# Nanobody binding at a loop and helix of an anti-sigma factor antagonist

A protein surface that mixes exposed backbone, small nonpolar side chains and arginines poses an awkward chemical problem: a binder has to cover the nonpolar parts while compensating polar groups for the water they lose. Here that surface belonged to a Streptomyces anti-sigma factor antagonist. Every structure and binding effect described below was predicted by computation, not measured.

Target sequence: MSENRTTSGPRPAPSEGGGTTVVALDGEIDMLSVDALAQRLDALTAGPRPDLVLDLRPATFIDCSGLGVLCRARNRTLARRGRLRLVAESTSFARLLRLSGLGGVFEVHRKLP

Starting nanobody: QVQLVESGGGLVQAGDSLRLACAASGITGSHYVIGWFRQAPGKEREYIARISWSDGSTYYADSVKGRYTISRDNAKNTAYLQMNSLKPEDTANYYCAASGVLYDDDSEEDYDYWGQGTQVTVSS

A model of the two together, with the target as the first chain:
Amino acid sequence: MSENRTTSGPRPAPSEGGGTTVVALDGEIDMLSVDALAQRLDALTAGPRPDLVLDLRPATFIDCSGLGVLCRARNRTLARRGRLRLVAESTSFARLLRLSGLGGVFEVHRKLP
Amino acid sequence: QVQLVESGGGLVQAGDSLRLACAASGITGSHYVIGWFRQAPGKEREYIARISWSDGSTYYADSVKGRYTISRDNAKNTAYLQMNSLKPEDTANYYCAASGVLYDDDSEEDYDYWGQGTQVTVSS
């Protein structure tokens, strides 16, 4: 289609620029930080067909409350026929997903798509 | 819970084609990756191909690129490996494996579930 490399104003065509909204999640994703993250992800999944990548590589820790926020974002995305991808390199995150019964629930990549 | 059963192995001649199947059961999410590995006698297990269950994207190791095609049939919960232009060096035990966590991984340590293997022997 037309090139979208440098768009200065609003266009009727997609908001996706390179196709995808990328959010990097750094630091600890736990009870103390999940409310702000959830509010942000709710906003990013509120529109039609959200296309969202959550980059977890800078995150140093994630617990059950963090997983809950990710599940909420996934559910909102699916309800709007969008796509949610996670980026994670950590074997400890992979193990957390398996042990939490979340195998196959998330689309997880090692690098940005 | 996820169980994988390979089939379709056998003895063929160089230049022949063969189609392996990996019948999967117990897959409950849509974001699994099915991979194929092979192990020739006396060698380490080698990653050869993978397919994403959700969007059908594929990857192939250089050793089989252009000769092998991985595909899936979601209705039958089955992944297939079409192997063309077979060479004696393709002789190996072929394993399918599944991962529910990482999509772009060619390391066997990241695959959670494994089949028992099916032997492919390519004679010259």

Numbering is sequential along each chain and follows no antibody scheme. Target residues are always labelled as such; all others are the nanobody's. A script chose the mutations and applied them to the running best, initially the starting nanobody.

## CDR1 and CDR3 along the target loop

The first mutant combined G29→Q and Y32→W in CDR1 with Y103→W in CDR3. G29 had grazed target G104, and Y32 had rested on target G103 and G104, hydrogen bonding to the former's backbone. Y103 had touched target H109 and shared a backbone hydrogen bond with target V108.

Predicted affinity was essentially unchanged, and the mutations were not kept. Q29 lay against target G104 and V105, and W103 against target A88, E89, A94 and R110, but the hydrogen bonds from positions 30, 32 and 103 disappeared. Added packing may have offset those losses.

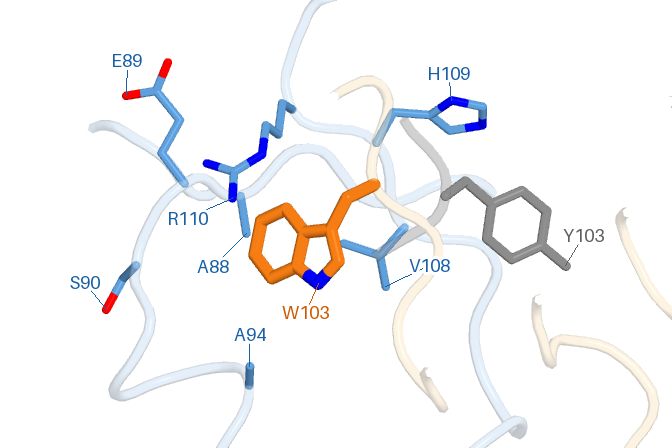
Y103→W, with the old side chain gray, the new one orange and target residues, including A88, E89, A94 and R110, blue. Dashes in these pictures mark polar contacts in a single prediction; some don't hold up in repeat predictions, and the text doesn't count them.

G100→A, D104→T and D105→Q altered a glycine whose backbone bonded to target G104, an aspartate that leaned on target R110, and another that formed a salt bridge with that arginine. Computed binding went down, and no reliable bound structure emerged. Removing two negative charges beside an arginine was a plausible cause.

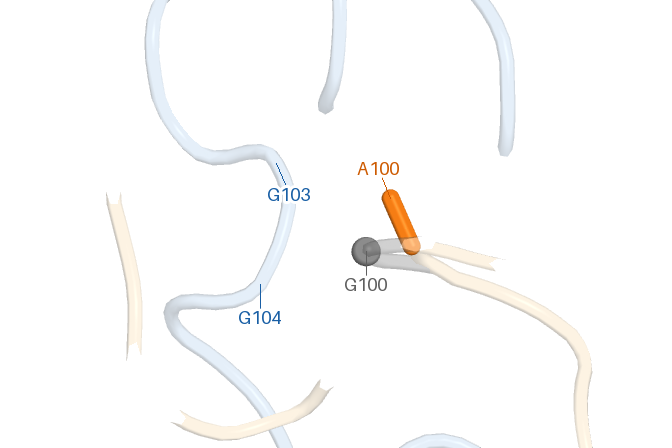
G100→A beside target G103 and G104.

V101 sat against target helix residues A94, L97 and R98, and D112 formed a salt bridge with target R98. The mutant carrying V101→L and D112→V was predicted to bind worse and could not be placed with confidence. Valine cannot pair with a charge, and leucine may have crowded the helix, but the two effects were not separated.

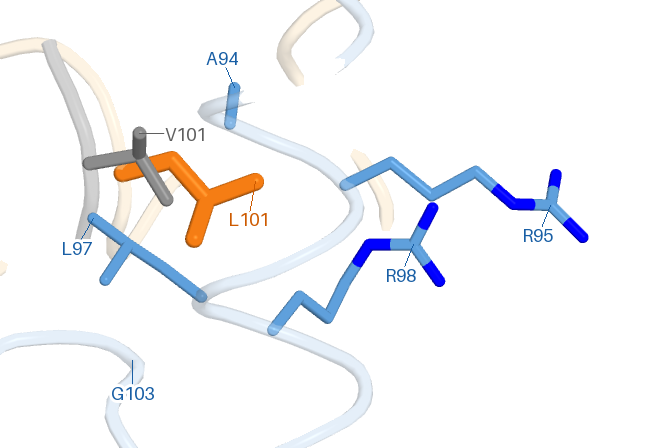
V101→L near target A94, L97 and R98.

Next came H31→F, L102→F and E109→Y. H31 had bonded to the backbone of target G104 and also contacted target F106 and E107. L102 had touched target V108, while E109 had no lasting partner.

Predicted affinity increased, making this mutant the running best. F31 kept the old contacts and added target V105, F102 spread across target A94, V108 and R110, and Y109 stayed unengaged. Broader aromatic packing probably helped, although no single mutation could be credited.

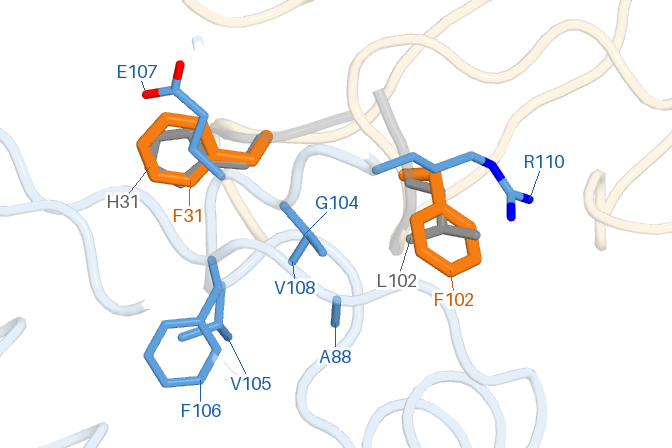
H31→F and L102→F with target G104 through V108 and R110.

F31→R, Y103→T and D104→E arrived together. F31 had covered target G104 through E107, Y103 had lain against target E107 and H109 while bonding to target V108, and D104 had only brushed target V108 through R110. The mutations were predicted to weaken binding greatly, leaving no dependable arrangement to inspect. Stripping two rings from the target loop may have cost too much packing.

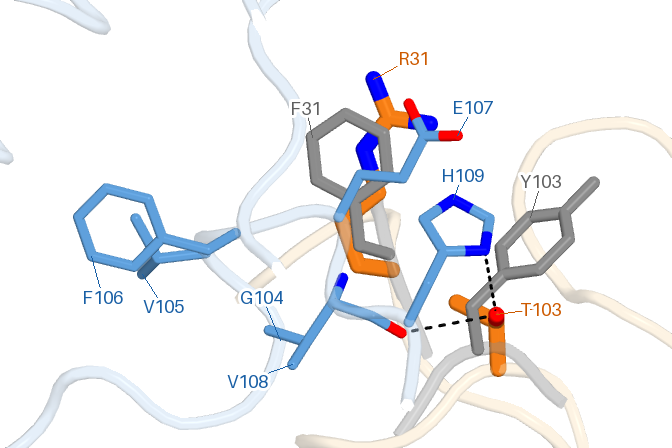
F31→R and Y103→T alongside target G104 through H109.

Another mutant joined G29→N and D110→T to the reversion F31→H. G29 had skimmed target G104, F31 had lined the target loop, and D110 had made a backbone hydrogen bond to target R98 and a salt bridge with target R110.

Computed binding held about level, so the running best stayed. H31 matched the contacts of F31, and N29 met target G104 and V105 and bonded to the backbone of target G103. T110 disengaged, and S30 lost its backbone bond. Either gains balanced losses, or the D110 contacts mattered little.

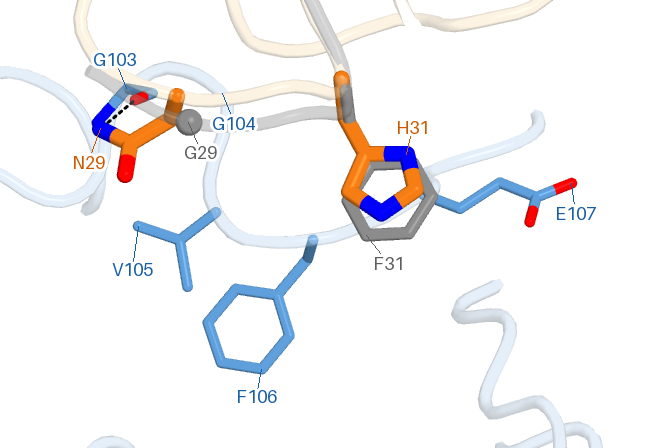
F31→H and G29→N with target G103 through E107.

## CDR1, CDR2 and the contact with target R110

S30→N changed a residue bonded backbone to backbone with target G104, and the accompanying S52→R changed a CDR2 residue with no consistent target contact. This pair was predicted to boost binding substantially, and the mutant became the running best.

N30 kept the same bond, and R52 found no stable partner. Elsewhere, D104 gained packing and a salt bridge with target R110, while F31 left target V105 and Y32 left target G103 and G104. The benefit may have been indirect, since the mutated residues' own contacts did not explain it.

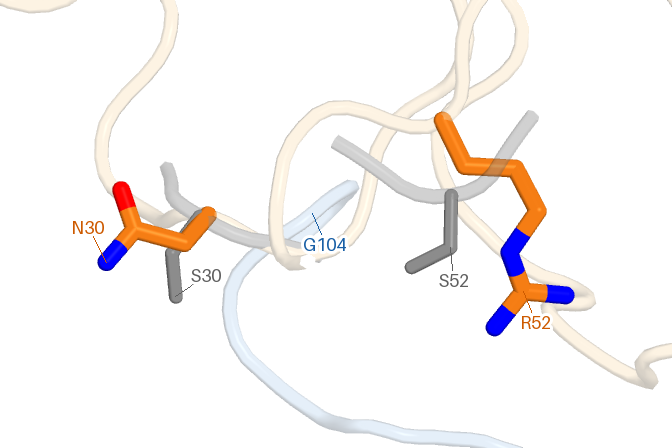
S30→N and S52→R, shown with target G104.

T28→F, Y32→Q and D104→L followed. T28 had lightly touched target G101, G103 and V105, and Y32 no longer held a steady contact. D104 had rested on target H109 and R110, engaging both the backbone and the charge of the arginine. Predicted affinity decreased sharply, with no trustworthy placement. Leucine offers neither charge nor side-chain hydrogen bonding, which likely contributed.

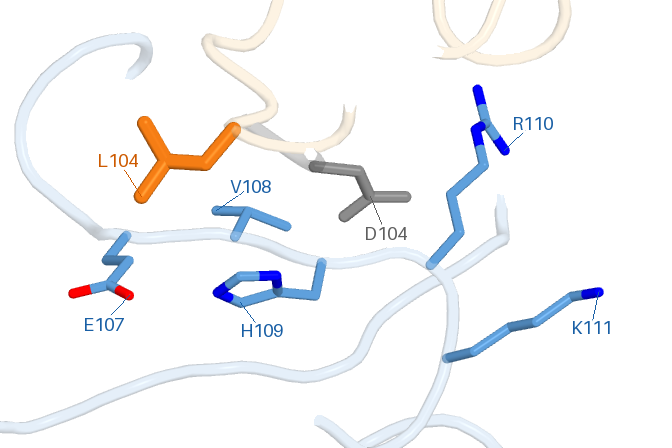
D104→L near target V108, H109 and R110.

G29→P, N30→G and D104→N replaced a glycine in faint contact with target G104 and V105, a backbone partner of target G104, and the aspartate paired with target R110. This mutant was predicted to bind far worse, and its position on the target was uncertain. Asparagine resembles aspartate but lacks its charge, and the proline and glycine could also have unsettled CDR1.

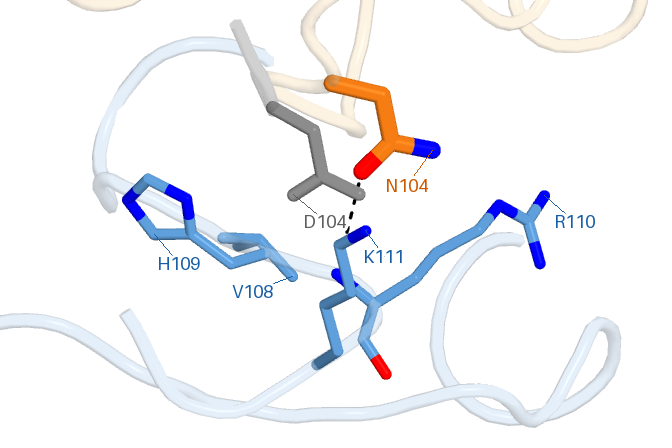
D104→N with target V108 through K111.

## CDR3 between the target loop and helix

G100 bonded to the backbone of target G104, and F102 covered target A94, V108 and R110. With G100→P and F102→H, computed binding went down steeply and no convincing complex formed. Proline lacks a backbone NH and restricts loop shape, while histidine is more polar than phenylalanine; either might have spoiled the fit.

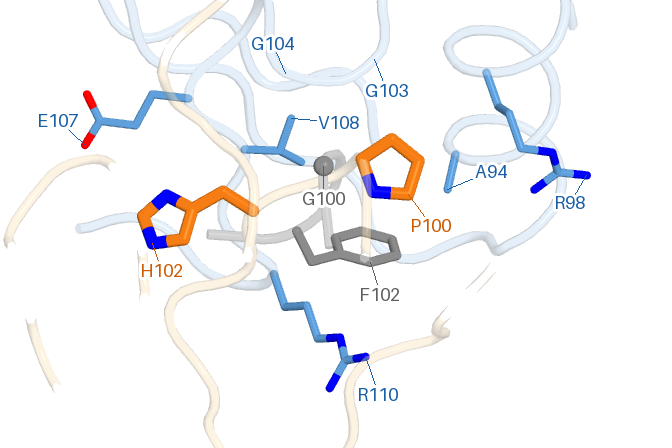
G100→P and F102→H among target A94, G104, V108 and R110.

The same glycine was changed by G100→L, together with Y113→G at a tyrosine that scarcely reached target R98. The mutant was predicted to bind better and took over as the running best. L100 preserved the backbone bond to target G104 and added packing against target G103, while G113 had no regular contact. Leucine may have usefully covered the exposed target glycine, though removing the tyrosine could also have helped.

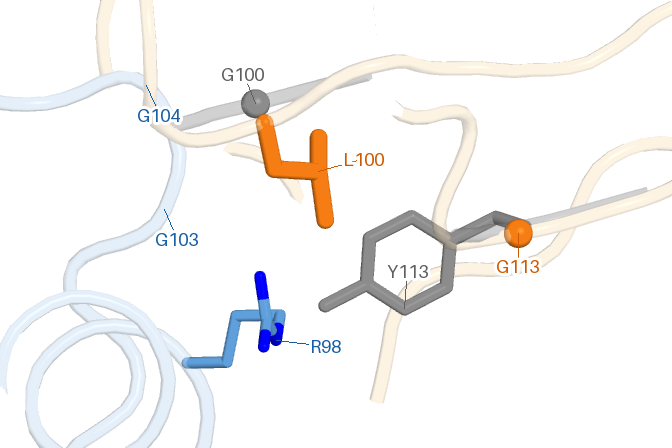
G100→L and Y113→G with target R98, G103 and G104.

## Partners of target R98 and the interface edges

Y103→N and D112→S changed the backbone partner of target V108 and the salt-bridge partner of target R98. They were predicted to diminish binding severely, and new contacts could not be assigned reliably. Loss of the ring, the charge or both may have been responsible.

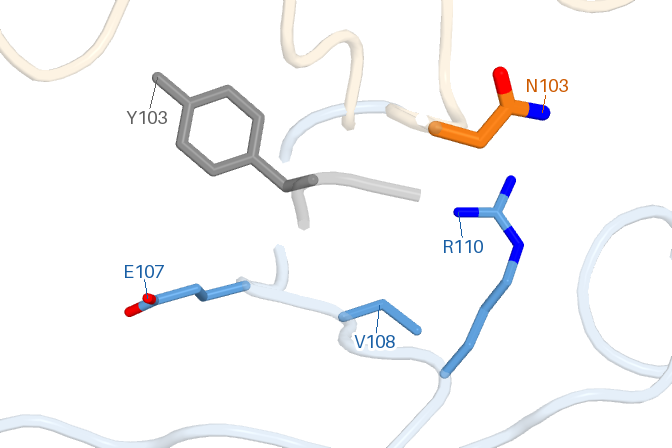
Y103→N, overlaid on the earlier design's pose, with target E107, V108 and R110.

D112→S was then paired with Y111→W. D112 had engaged target R98, whereas Y111 had no persistent contact. Predicted affinity decreased by a wide margin.

S112 still touched target R98 but made no salt bridge, and W111 remained unengaged. V101 lost target L97, and F102 lost target A94 and V108. New contacts from L100, Y103 and D104 apparently did not compensate, suggesting that the salt bridge had helped seat the nonpolar part of CDR3.

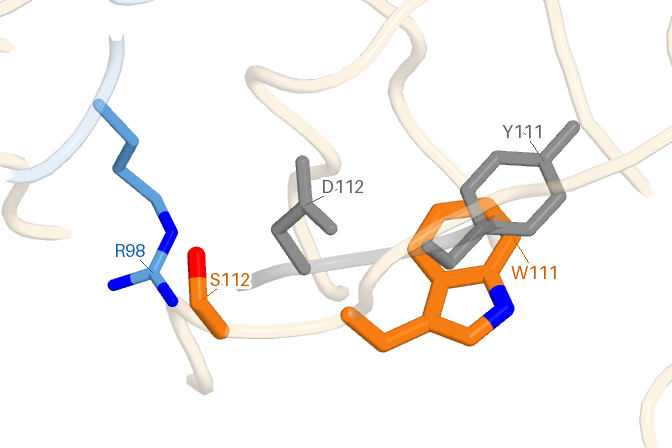
D112→S and Y111→W, shown with target R98.

V33→D, at a CDR1 position lacking steady target contact, was combined with D112→S at the partner of target R98. Computed binding went far down, without a credible bound structure. The missing salt bridge was again a suspect, although a new charge at position 33 might have disturbed the nanobody itself.

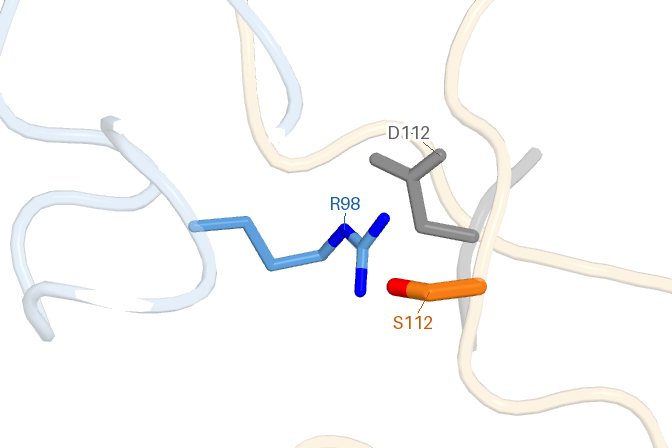
D112→S beside target R98.

G29→H and E108→D involved two marginal contacts, G29 with target G103 through V105 and E108 with target R110. The pair was predicted to weaken binding markedly. H29 settled against target G104 and V105, D108 disengaged, and D110 gained a backbone hydrogen bond to target R98. Meanwhile T28 lost target V105, and D104 lost its salt bridge with target R110. Those indirect losses may have outweighed the gains.

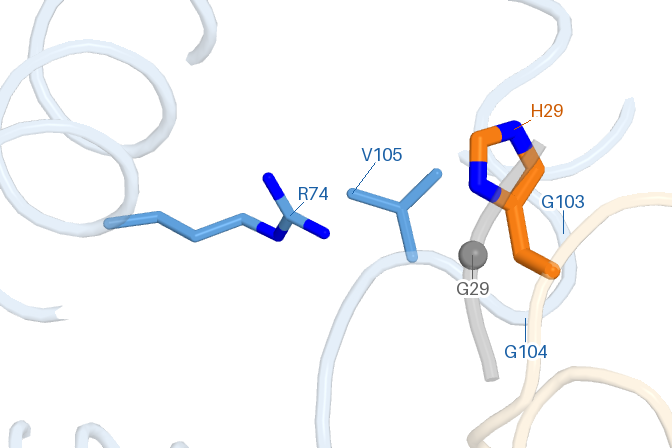
G29→H with target R74, G103, G104 and V105.

Y103→N, Y111→W and D112→S together replaced the backbone partner of target V108, an unengaged tyrosine and the aspartate on target R98. The mutant was predicted to bind much worse.

The nanobody shifted, with N103 meeting target R110 and S112 hardly reaching target R98. T28 and G29 gained hydrogen bonds to the target backbone, but L100 lost its bond to target G104, and V101 left target A94 and L97. Extra CDR1 bonds seemed a poor substitute for a well-seated CDR3.

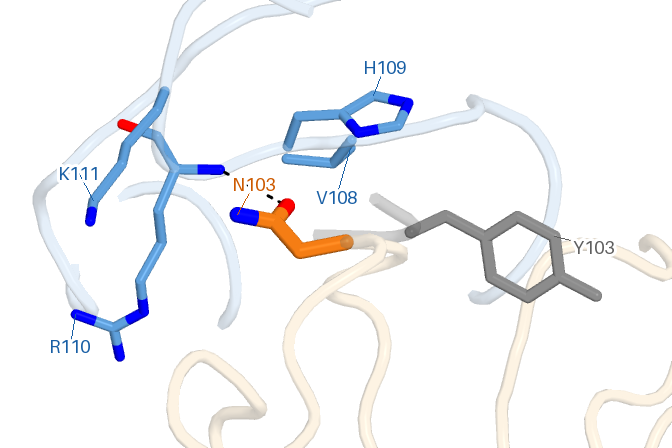
Y103→N, with the old binder overlaid on the new pose, near target V108 through K111.

## The whole interface

The overall best design carried S30→N, H31→F, S52→R, G100→L, L102→F, E109→Y and Y113→G. It was predicted to bind far better than the starting nanobody, and its interface was modelled with confidence.

Final sequence: QVQLVESGGGLVQAGDSLRLACAASGITGNFYVIGWFRQAPGKEREYIARIRWSDGSTYYADSVKGRYTISRDNAKNTAYLQMNSLKPEDTANYYCAASLVFYDDDSEYDYDGWGQGTQVTVSS

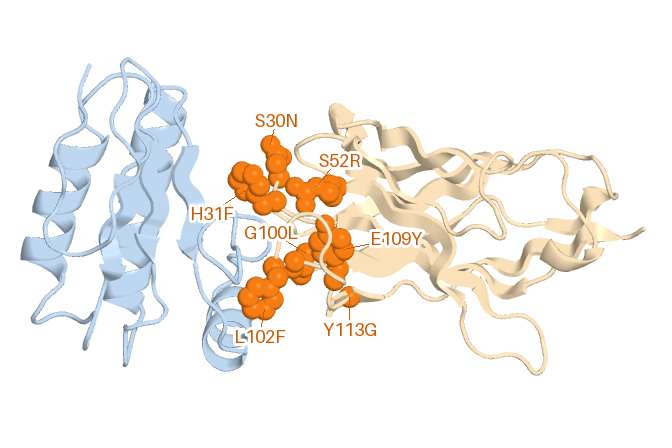
The final complex, with the target pale blue, the nanobody pale orange and side chains that differ from the start as orange spheres.

The predictions favored a binder that followed the target loop with backbone hydrogen bonds, from positions 30, 31 and 100 to target G104 and from position 103 to target V108. Around those bonds they favored nonpolar packing, with leucine at 100 over target G103, valine at 101 against the helix, and phenylalanine at 102 across target A94 and V108. Rings suited positions 31 and 103, where histidine and tryptophan, respectively, appeared tolerable. The N30 and R52 pair was also favored, for unclear reasons.

Two aspartates completed the preferred interface, D104 facing target R110 and D112 facing target R98. Every mutant that replaced either had lower predicted affinity, although each carried other mutations too. With that same caveat, the predictions favored keeping both aspartates and avoiding small polar residues at 103 and proline at 29 or 100.